Side-chain changes in a nanobody against Mini-ribonuclease 3

The target is Mini-ribonuclease 3 from a Clostridiales bacterium, or possibly a single domain of it.

Target sequence: MYSPLVWAYIGDAVYELRVRERLIEKSYAKPHTLHLRSIKLVNAKKQARILEGLEETLTEEEKTIARRARNTKNFHVPKGTSVAEYAKSTALEAVLGYHHINGNEKRKEEILEKIIILIEQNN

The site is largely helical, with nonpolar side chains set among lysines and arginines. The binder is a nanobody of 120 residues. Both chains are numbered sequentially, without an antibody numbering scheme.

Starting nanobody: EVQLVESGGGLVQPGGSLRLSCTTSTSLSSLYYMGWYRQAPGKQRELVASINIEGNTNYADSMKGRFTISRDNARNTVFLEMNNLTTEDTAVYYCNAVRFLELFESDEYWGQGTQVTVSS

Predicted structure:
């Protein structure tokens, strides 16, 4: 069984991949422009807001995973991000990584779909 | 609402030591995170040291070996021991806390700050 931080490590890539896929679906922008757009959607502050919007969507198992990831690490917080925001971003990534590693593809895709909806509602 | 009250600041000579205290109006075990930050005139606020709910500590690189964060849960107090102070440590020092109210709903609290002045 992997630690919550290993799940978050994987979940970071899962989240970013889905965001990048969505961006190319919506436009023919060049890679530099796509990169600039993606960093606005994949940063810890944005991820924290997304996690807050997922609270009613998450199962009790997923909330337990999120809580463990939130509580596991005390590390330097990126500039412009609060402690709470960084903790929540790690929690979101851990839920995604958990499902990815365990092959729970249907549930992973359900959560990612809700994430995309939340991203696009907040433009 | 959680109230944070700092004390222990003052004037000290270079090479000296100070101990800052931050007393909270709630149990420390209900706080996810407590940190000491500082802000010198004309500079941005910066982390000095932090301690999380599990007791893990973290220090800014320039503070390692000179500063120590600790807590006393019985007194609802977090301490910052500052040793070998220099004029570069002159700043207002702020206590900060984060509490989670629900799974992911959180509040952040700041003290009013305590002045530390290091001068000969």
């Amino acid at each position: 069984m992997y630690s919550p931080l290993v799940w978050a490590y994987i979940g970071d890539a899962v989240y970013e991949l889905r965001v990048r896929e969505r961006l190319i679906e919506k436009s023919y922008a060049k890679p530099h422009t796509l990169h600039l757009r993606s960093i606005k959607l994949v940063n810890a502050k944005k991820q924290a807001r997304i996690l807050e919007g997922l609270e009613e969507t998450l199962t009790e198992e997923e909330k337990t995973i999120a809580r463990r990831a939130r509580n596991t690490k005390n590390f330097h917080v990126p500039k412009g991000t609060s402690v709470a925001e960084y903790a929540k971003s790690t929690a979101l990534e851990a839920v995604l990584g958990y499902h990815h590693i365990n092959g729970n593809e249907k549930r992973k895709e359900e959560i990612l779909e809700k994430i995309i909806i939340l991203i696009e509602q907040n433009n | 609402e959680v109230q944070l009250v700092e004390s222990g600041g003052g004037l000290v000579q270079p090479g000296g030591s100070l101990r800052l205290s931050c007393t909270t109006s709630t149990s420390l075990s209900s706080l996810y995170y407590m940190g000491w930050y500082r802000q010198a005139p004309g500079k941005q606020r910066e982390l000095v040291a932090s301690i999380n709910i599990e007791g893990n500590t973290n220090y800014a690189d320039s503070m390692k070996g000179r500063f120590t964060i600790s807590r006393d849960n019985a007194r609802n107090t977090v301490f910052l021991e500052m040793n070998n102070l220099t004029t570069e440590d002159t700043a207002v020092y702020y206590c900060n806390a984060v509490r989670f109210l629900e799974l992911f709903e959180s509040d952040e609290y700041w003290g009013q700050g305590t002045q530390v002045t290091v001068s000969s």

In the binder's first recognition loop, CDR1, Tyr32 lies against target Arg70, Val83 and Ala87, and Tyr33 also meets Val83. The third loop, CDR3, contributes Val98, Phe100, Leu103 and Phe104. Each round makes one change to the working design, the best so far, and is judged against it. All structures and binding effects here are computed, not measured.

Round 1. Y33L ranks worse than the starting design and is dropped. Binder Tyr33 rests on target Val83, whereas the leucine variant has no reliable modelled pose. Leucine is nonpolar too, so the ring's shape or reach may be what matters.

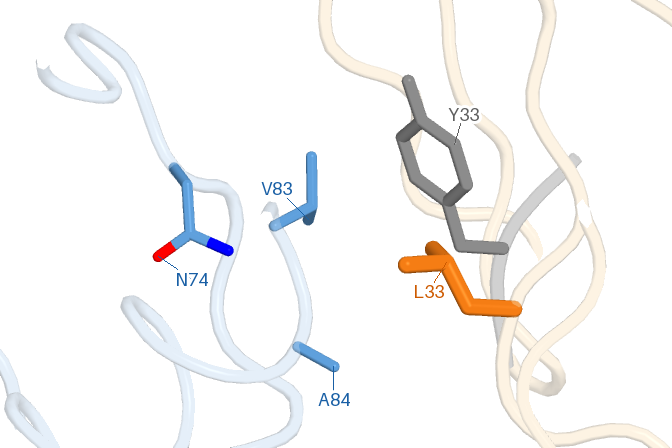
Y33L beside target Asn74, Val83 and Ala84, with the old side chain gray, the new one orange and target residues blue. Throughout, dashed lines are the polar contacts of just the one model drawn; the text goes by what most predictions agree on, which may be fewer bonds.

Round 2. L103F is expected to give a weaker binder, so leucine stays. It lies along target Lys63 and Arg67 while its backbone hydrogen-bonds to Arg70. With phenylalanine the complex cannot be placed confidently, perhaps because a rigid ring fits poorly against the hydrocarbon stems of those basic residues.

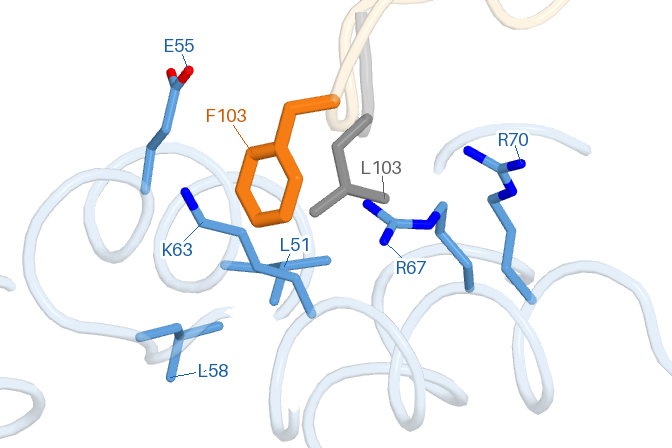
L103F with target Lys63, Arg67 and Arg70 among its neighbours.

Round 3. With V98R the design ranks far worse, and the change is rejected. Binder Val98 makes a nonpolar contact with target Val83. The arginine variant yields no dependable structure, but a long, charged side chain is plausibly hard to accommodate there.

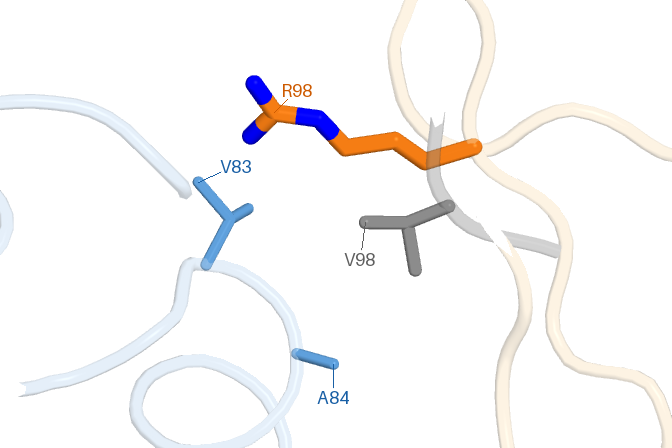
V98R near target Val83 and Ala84.

Round 4. F104L ranks worse and is set aside. The binder's phenylalanine touches target Leu51 and Ala66, with a backbone hydrogen bond to Lys88. How the leucine variant sits is uncertain, so the contacts cannot explain the loss.

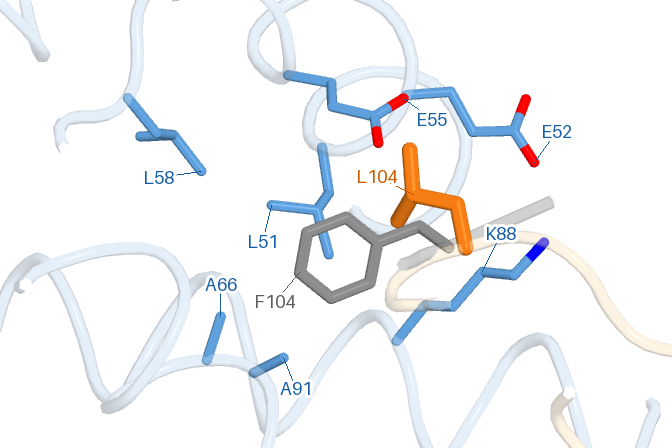
F104L amid target Leu51, Glu52, Glu55, Ala66 and Lys88.

Round 5. E54D leaves the ranking about the same and is not kept. In CDR2, binder Glu54 only grazes target Asn71 and Thr72, and the shorter aspartate grazes Asn71 alone. Binder Tyr32 gains contact with Asn71, without evident benefit.

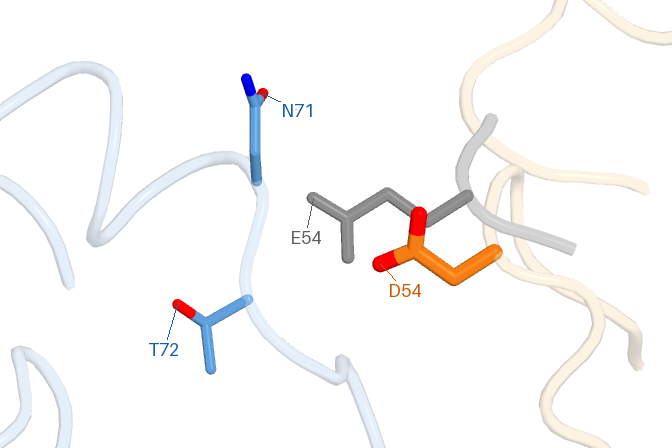
E54D beside target Asn71 and Thr72.

Round 6. Y59W ranks about level with the working design, which stands. Binder Tyr59 brushes target His76, and tryptophan finds no lasting partner, suggesting a peripheral position. Binder Tyr32 again picks up target Asn71.

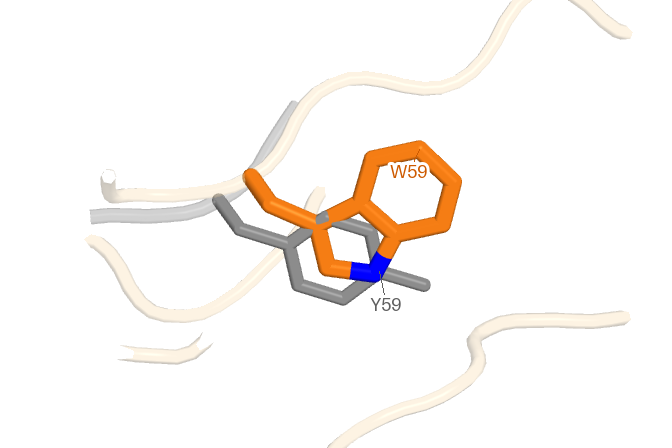
Y59W, with no target residue close enough to be drawn.

Round 7. F100L is expected to make a far weaker binder and is discarded. Binder Phe100 nestles among target Arg70, Ala84, Ala87 and Lys88, while no trustworthy pose emerges with leucine. A broad ring probably spans the small alanines and the flanking basic side chains in a way leucine cannot.

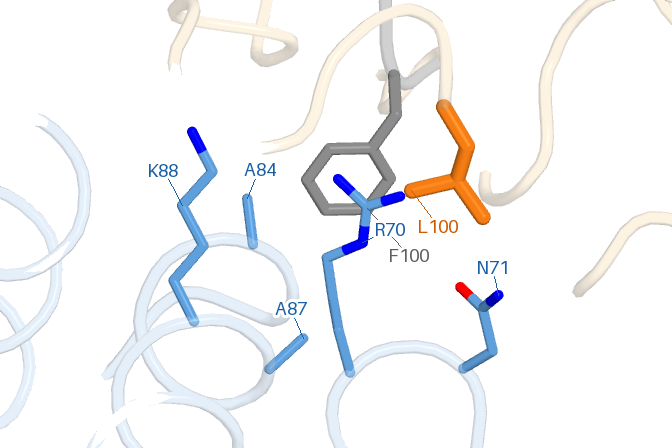
F100L among target Arg70, Ala84, Ala87 and Lys88.

Round 8. Y33M ranks worse, and tyrosine remains. The original rests on target Val83, but the methionine variant has no convincing placement. As with leucine, nonpolar character alone seems insufficient.

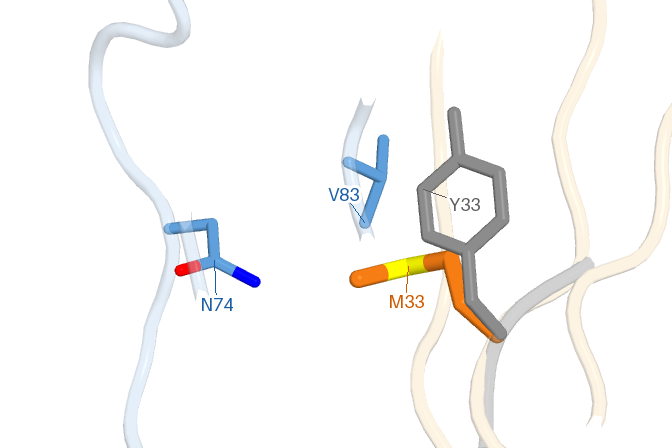
Y33M near target Asn74 and Val83.

Round 9. S106H makes little difference to the ranking and is not adopted. The binder's serine lightly touches target Ala84 and Lys88, whereas histidine presses on the former and hydrogen-bonds to the latter. Closer contact need not improve predicted binding.

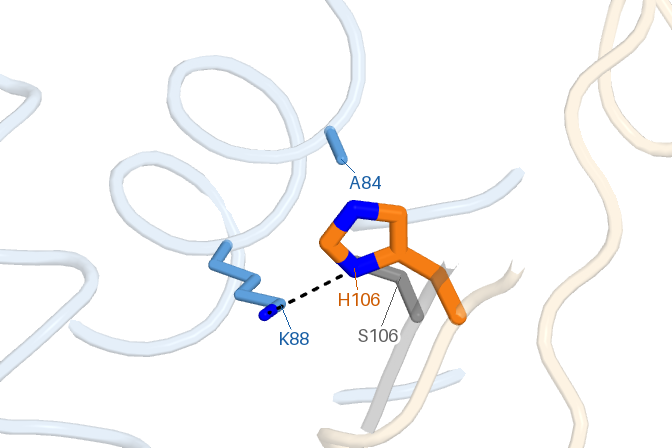
S106H beside target Ala84 and Lys88.

Round 10. N52V ranks about the same, so asparagine is retained. Glancing contacts with target Lys73 and Asn74 give way to firmer packing against Asn74, and binder Tyr32 gains target Asn71. Neither adjustment appears to count for much.

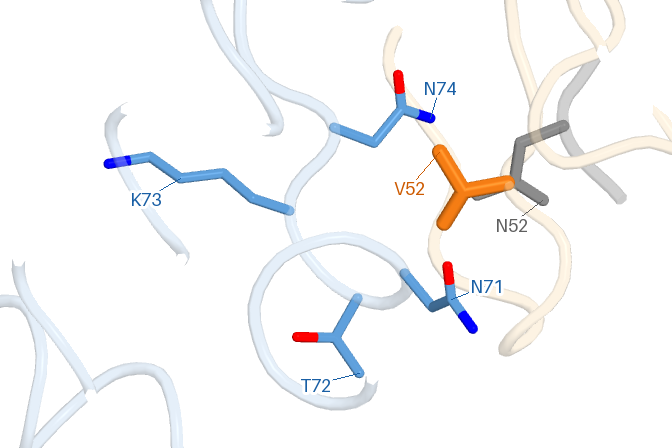
N52V along target Asn71, Thr72, Lys73 and Asn74.

Round 11. A weaker binder is expected from V98F, which is rejected. Valine's contact with target Val83 gives way to an uncertain pose. Since phenylalanine and arginine both do poorly, space at binder position 98 is probably limited.

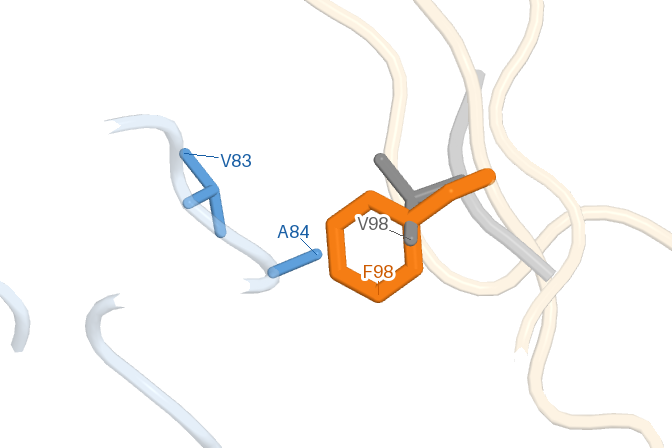
V98F near target Val83 and Ala84.

Round 12. F104Y ranks roughly even with the working design and is not carried forward. The ring trades target Leu51 and Ala66 for Glu52 and Glu55, a more polar setting that may suit its hydroxyl. The backbone bond to target Lys88 persists, and binder Leu103 takes up the contact with Ala66.

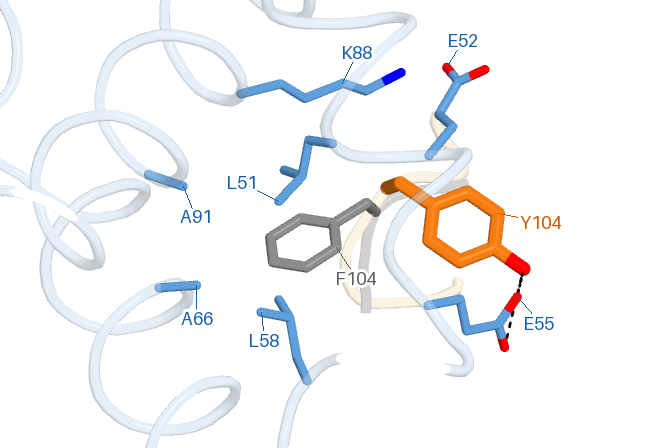
F104Y amid target Leu51, Glu52, Glu55, Ala66 and Lys88.

Round 13. Y33E ranks worse and is dropped. A carboxylate replaces the ring that met target Val83, and the complex has no reliable arrangement. Leucine, methionine and glutamate all fall short, pointing to a preference for tyrosine, although its ring and hydroxyl are not tested separately.

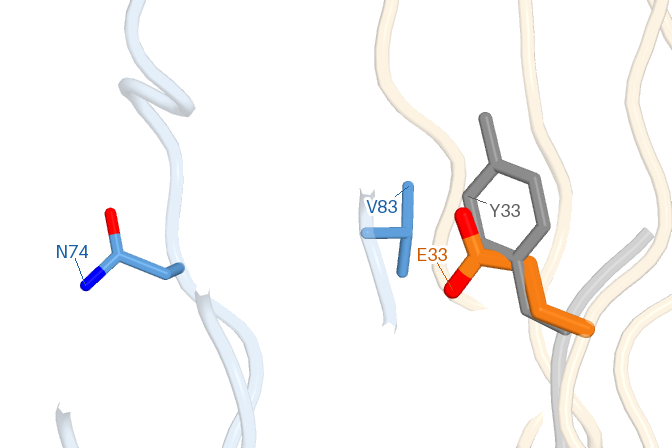
Y33E near target Asn74 and Val83.

Round 14. E102T ranks far better and becomes the working design. Both glutamate and threonine merely skim target Arg70. Binder Leu103 gains target Ala66 but loses its backbone bond to Arg70, and binder Phe104 gains target Lys63. These shifts hardly explain so large an effect. Removing a negative charge near target Glu55 may relieve repulsion, or threonine may favor a better loop shape.

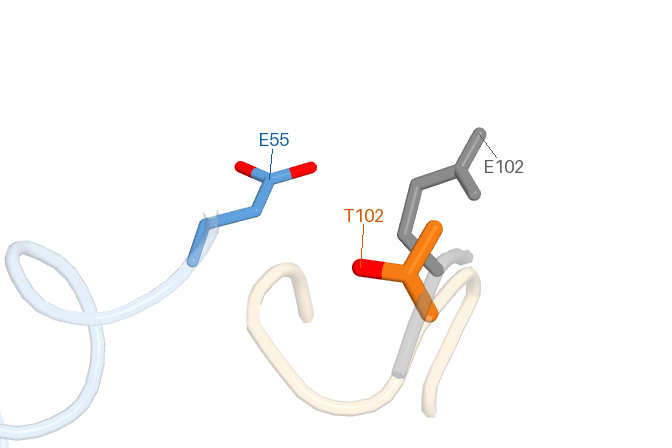
E102T beside target Glu55.

Round 15. Y32W, added to E102T, is expected to give a stronger binder and is kept. Tryptophan preserves tyrosine's packing against target Arg70, Val83 and Ala87, extends to Ala84, and hydrogen-bonds to Asn71 in place of the Arg70 backbone. Binder Leu103 recovers its backbone bond to Arg70. Meanwhile, binder Val98 loses target Val83, and binder Phe100 loses target Ala84 and Ala87. The larger indole seems to take over part of their role on this nonpolar patch.

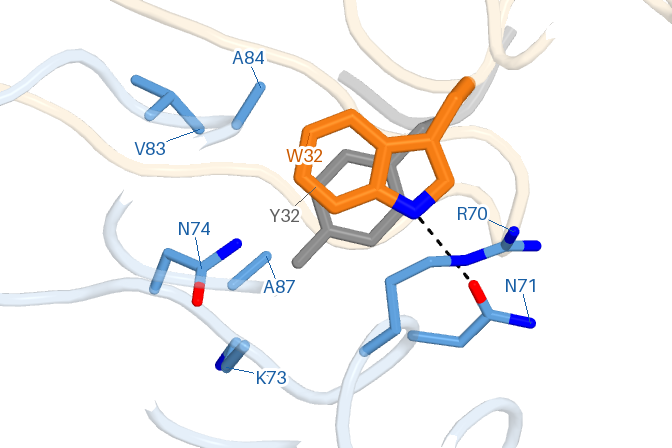
Y32W among target Arg70, Asn71, Val83, Ala84 and Ala87.

Round 16. F104A ranks better than the Y32W/E102T working design and joins it. By this stage, binder Phe104 lies against target Leu51, Glu52, Glu55 and Leu58. Alanine gives up Leu58, keeps the backbone bond to Lys88 and adds one to Glu55. Nearby, binder Phe100 regains target Ala84, binder Thr102 bonds through its backbone to target Arg70, and binder Leu103 meets target Glu55. A methyl group may let the loop settle closer than bulkier groups do. Leucine and tyrosine were tried in the starting design, however, so the benefit could depend on the intervening changes.

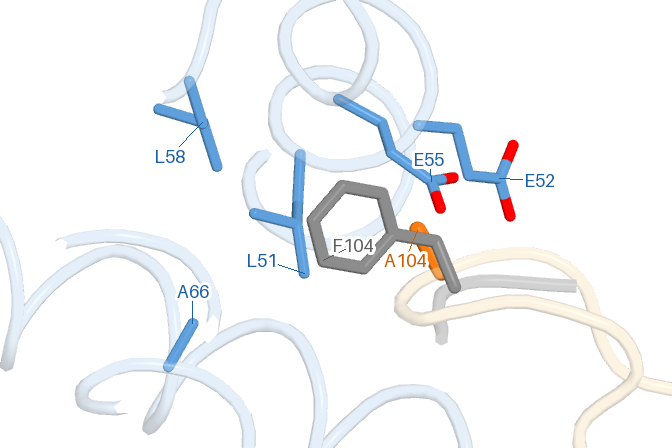
F104A amid target Leu51, Glu52, Glu55, Leu58 and Ala66.

Round 17. S106A ranks about the same, and serine stays. Binder Ser106 now hydrogen-bonds to target Lys88, whereas alanine only brushes Ala84. That bond appears dispensable.

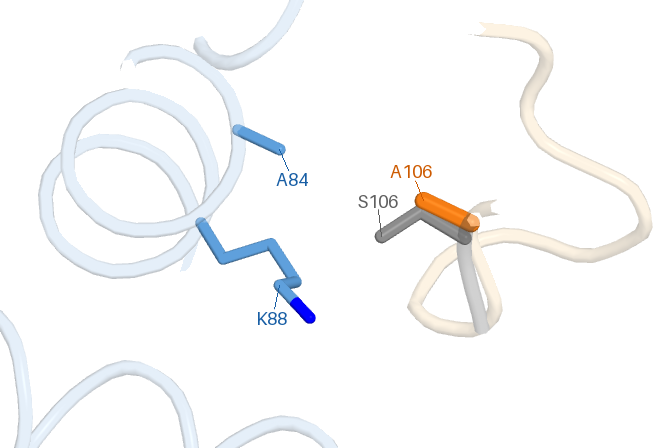
S106A beside target Ala84 and Lys88.

The best design overall is Y32W/E102T/F104A. It ranks far better than the start, and its interface is predicted with confidence.

Final nanobody: EVQLVESGGGLVQPGGSLRLSCTTSTSLSSLWYMGWYRQAPGKQRELVASINIEGNTNYADSMKGRFTISRDNARNTVFLEMNNLTTEDTAVYYCNAVRFLTLAESDEYWGQGTQVTVSS

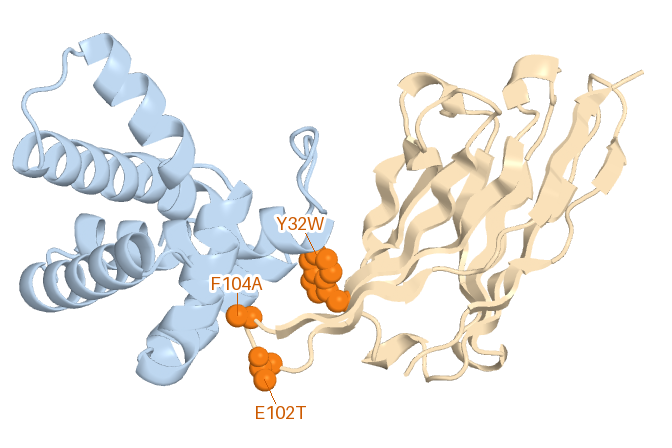
The whole final complex, with the target pale blue, the binder pale orange and the side chains changed by Y32W/E102T/F104A as orange spheres.

The predictions favor aromatic side chains over the target surface formed by Arg70, Val83, Ala84, Ala87 and Lys88: tryptophan at binder position 32, tyrosine at 33 and phenylalanine at 100. They also favor a compact CDR3 segment of Thr102, Leu103 and Ala104. Its backbone hydrogen-bonds to target Glu55, Arg70 and Lys88, while in the final model the threonine also bonds to Glu55 and the leucine lies against Glu55, Lys63, Ala66 and Arg67.

On the binder, the predictions argue against glutamate at 102, bulky residues in place of Val98, phenylalanine at 103, leucine at 100 or 104, and nonaromatic replacements for Tyr33. The changes tried at 52, 54, 59 and 106 make little difference, even where they add contacts.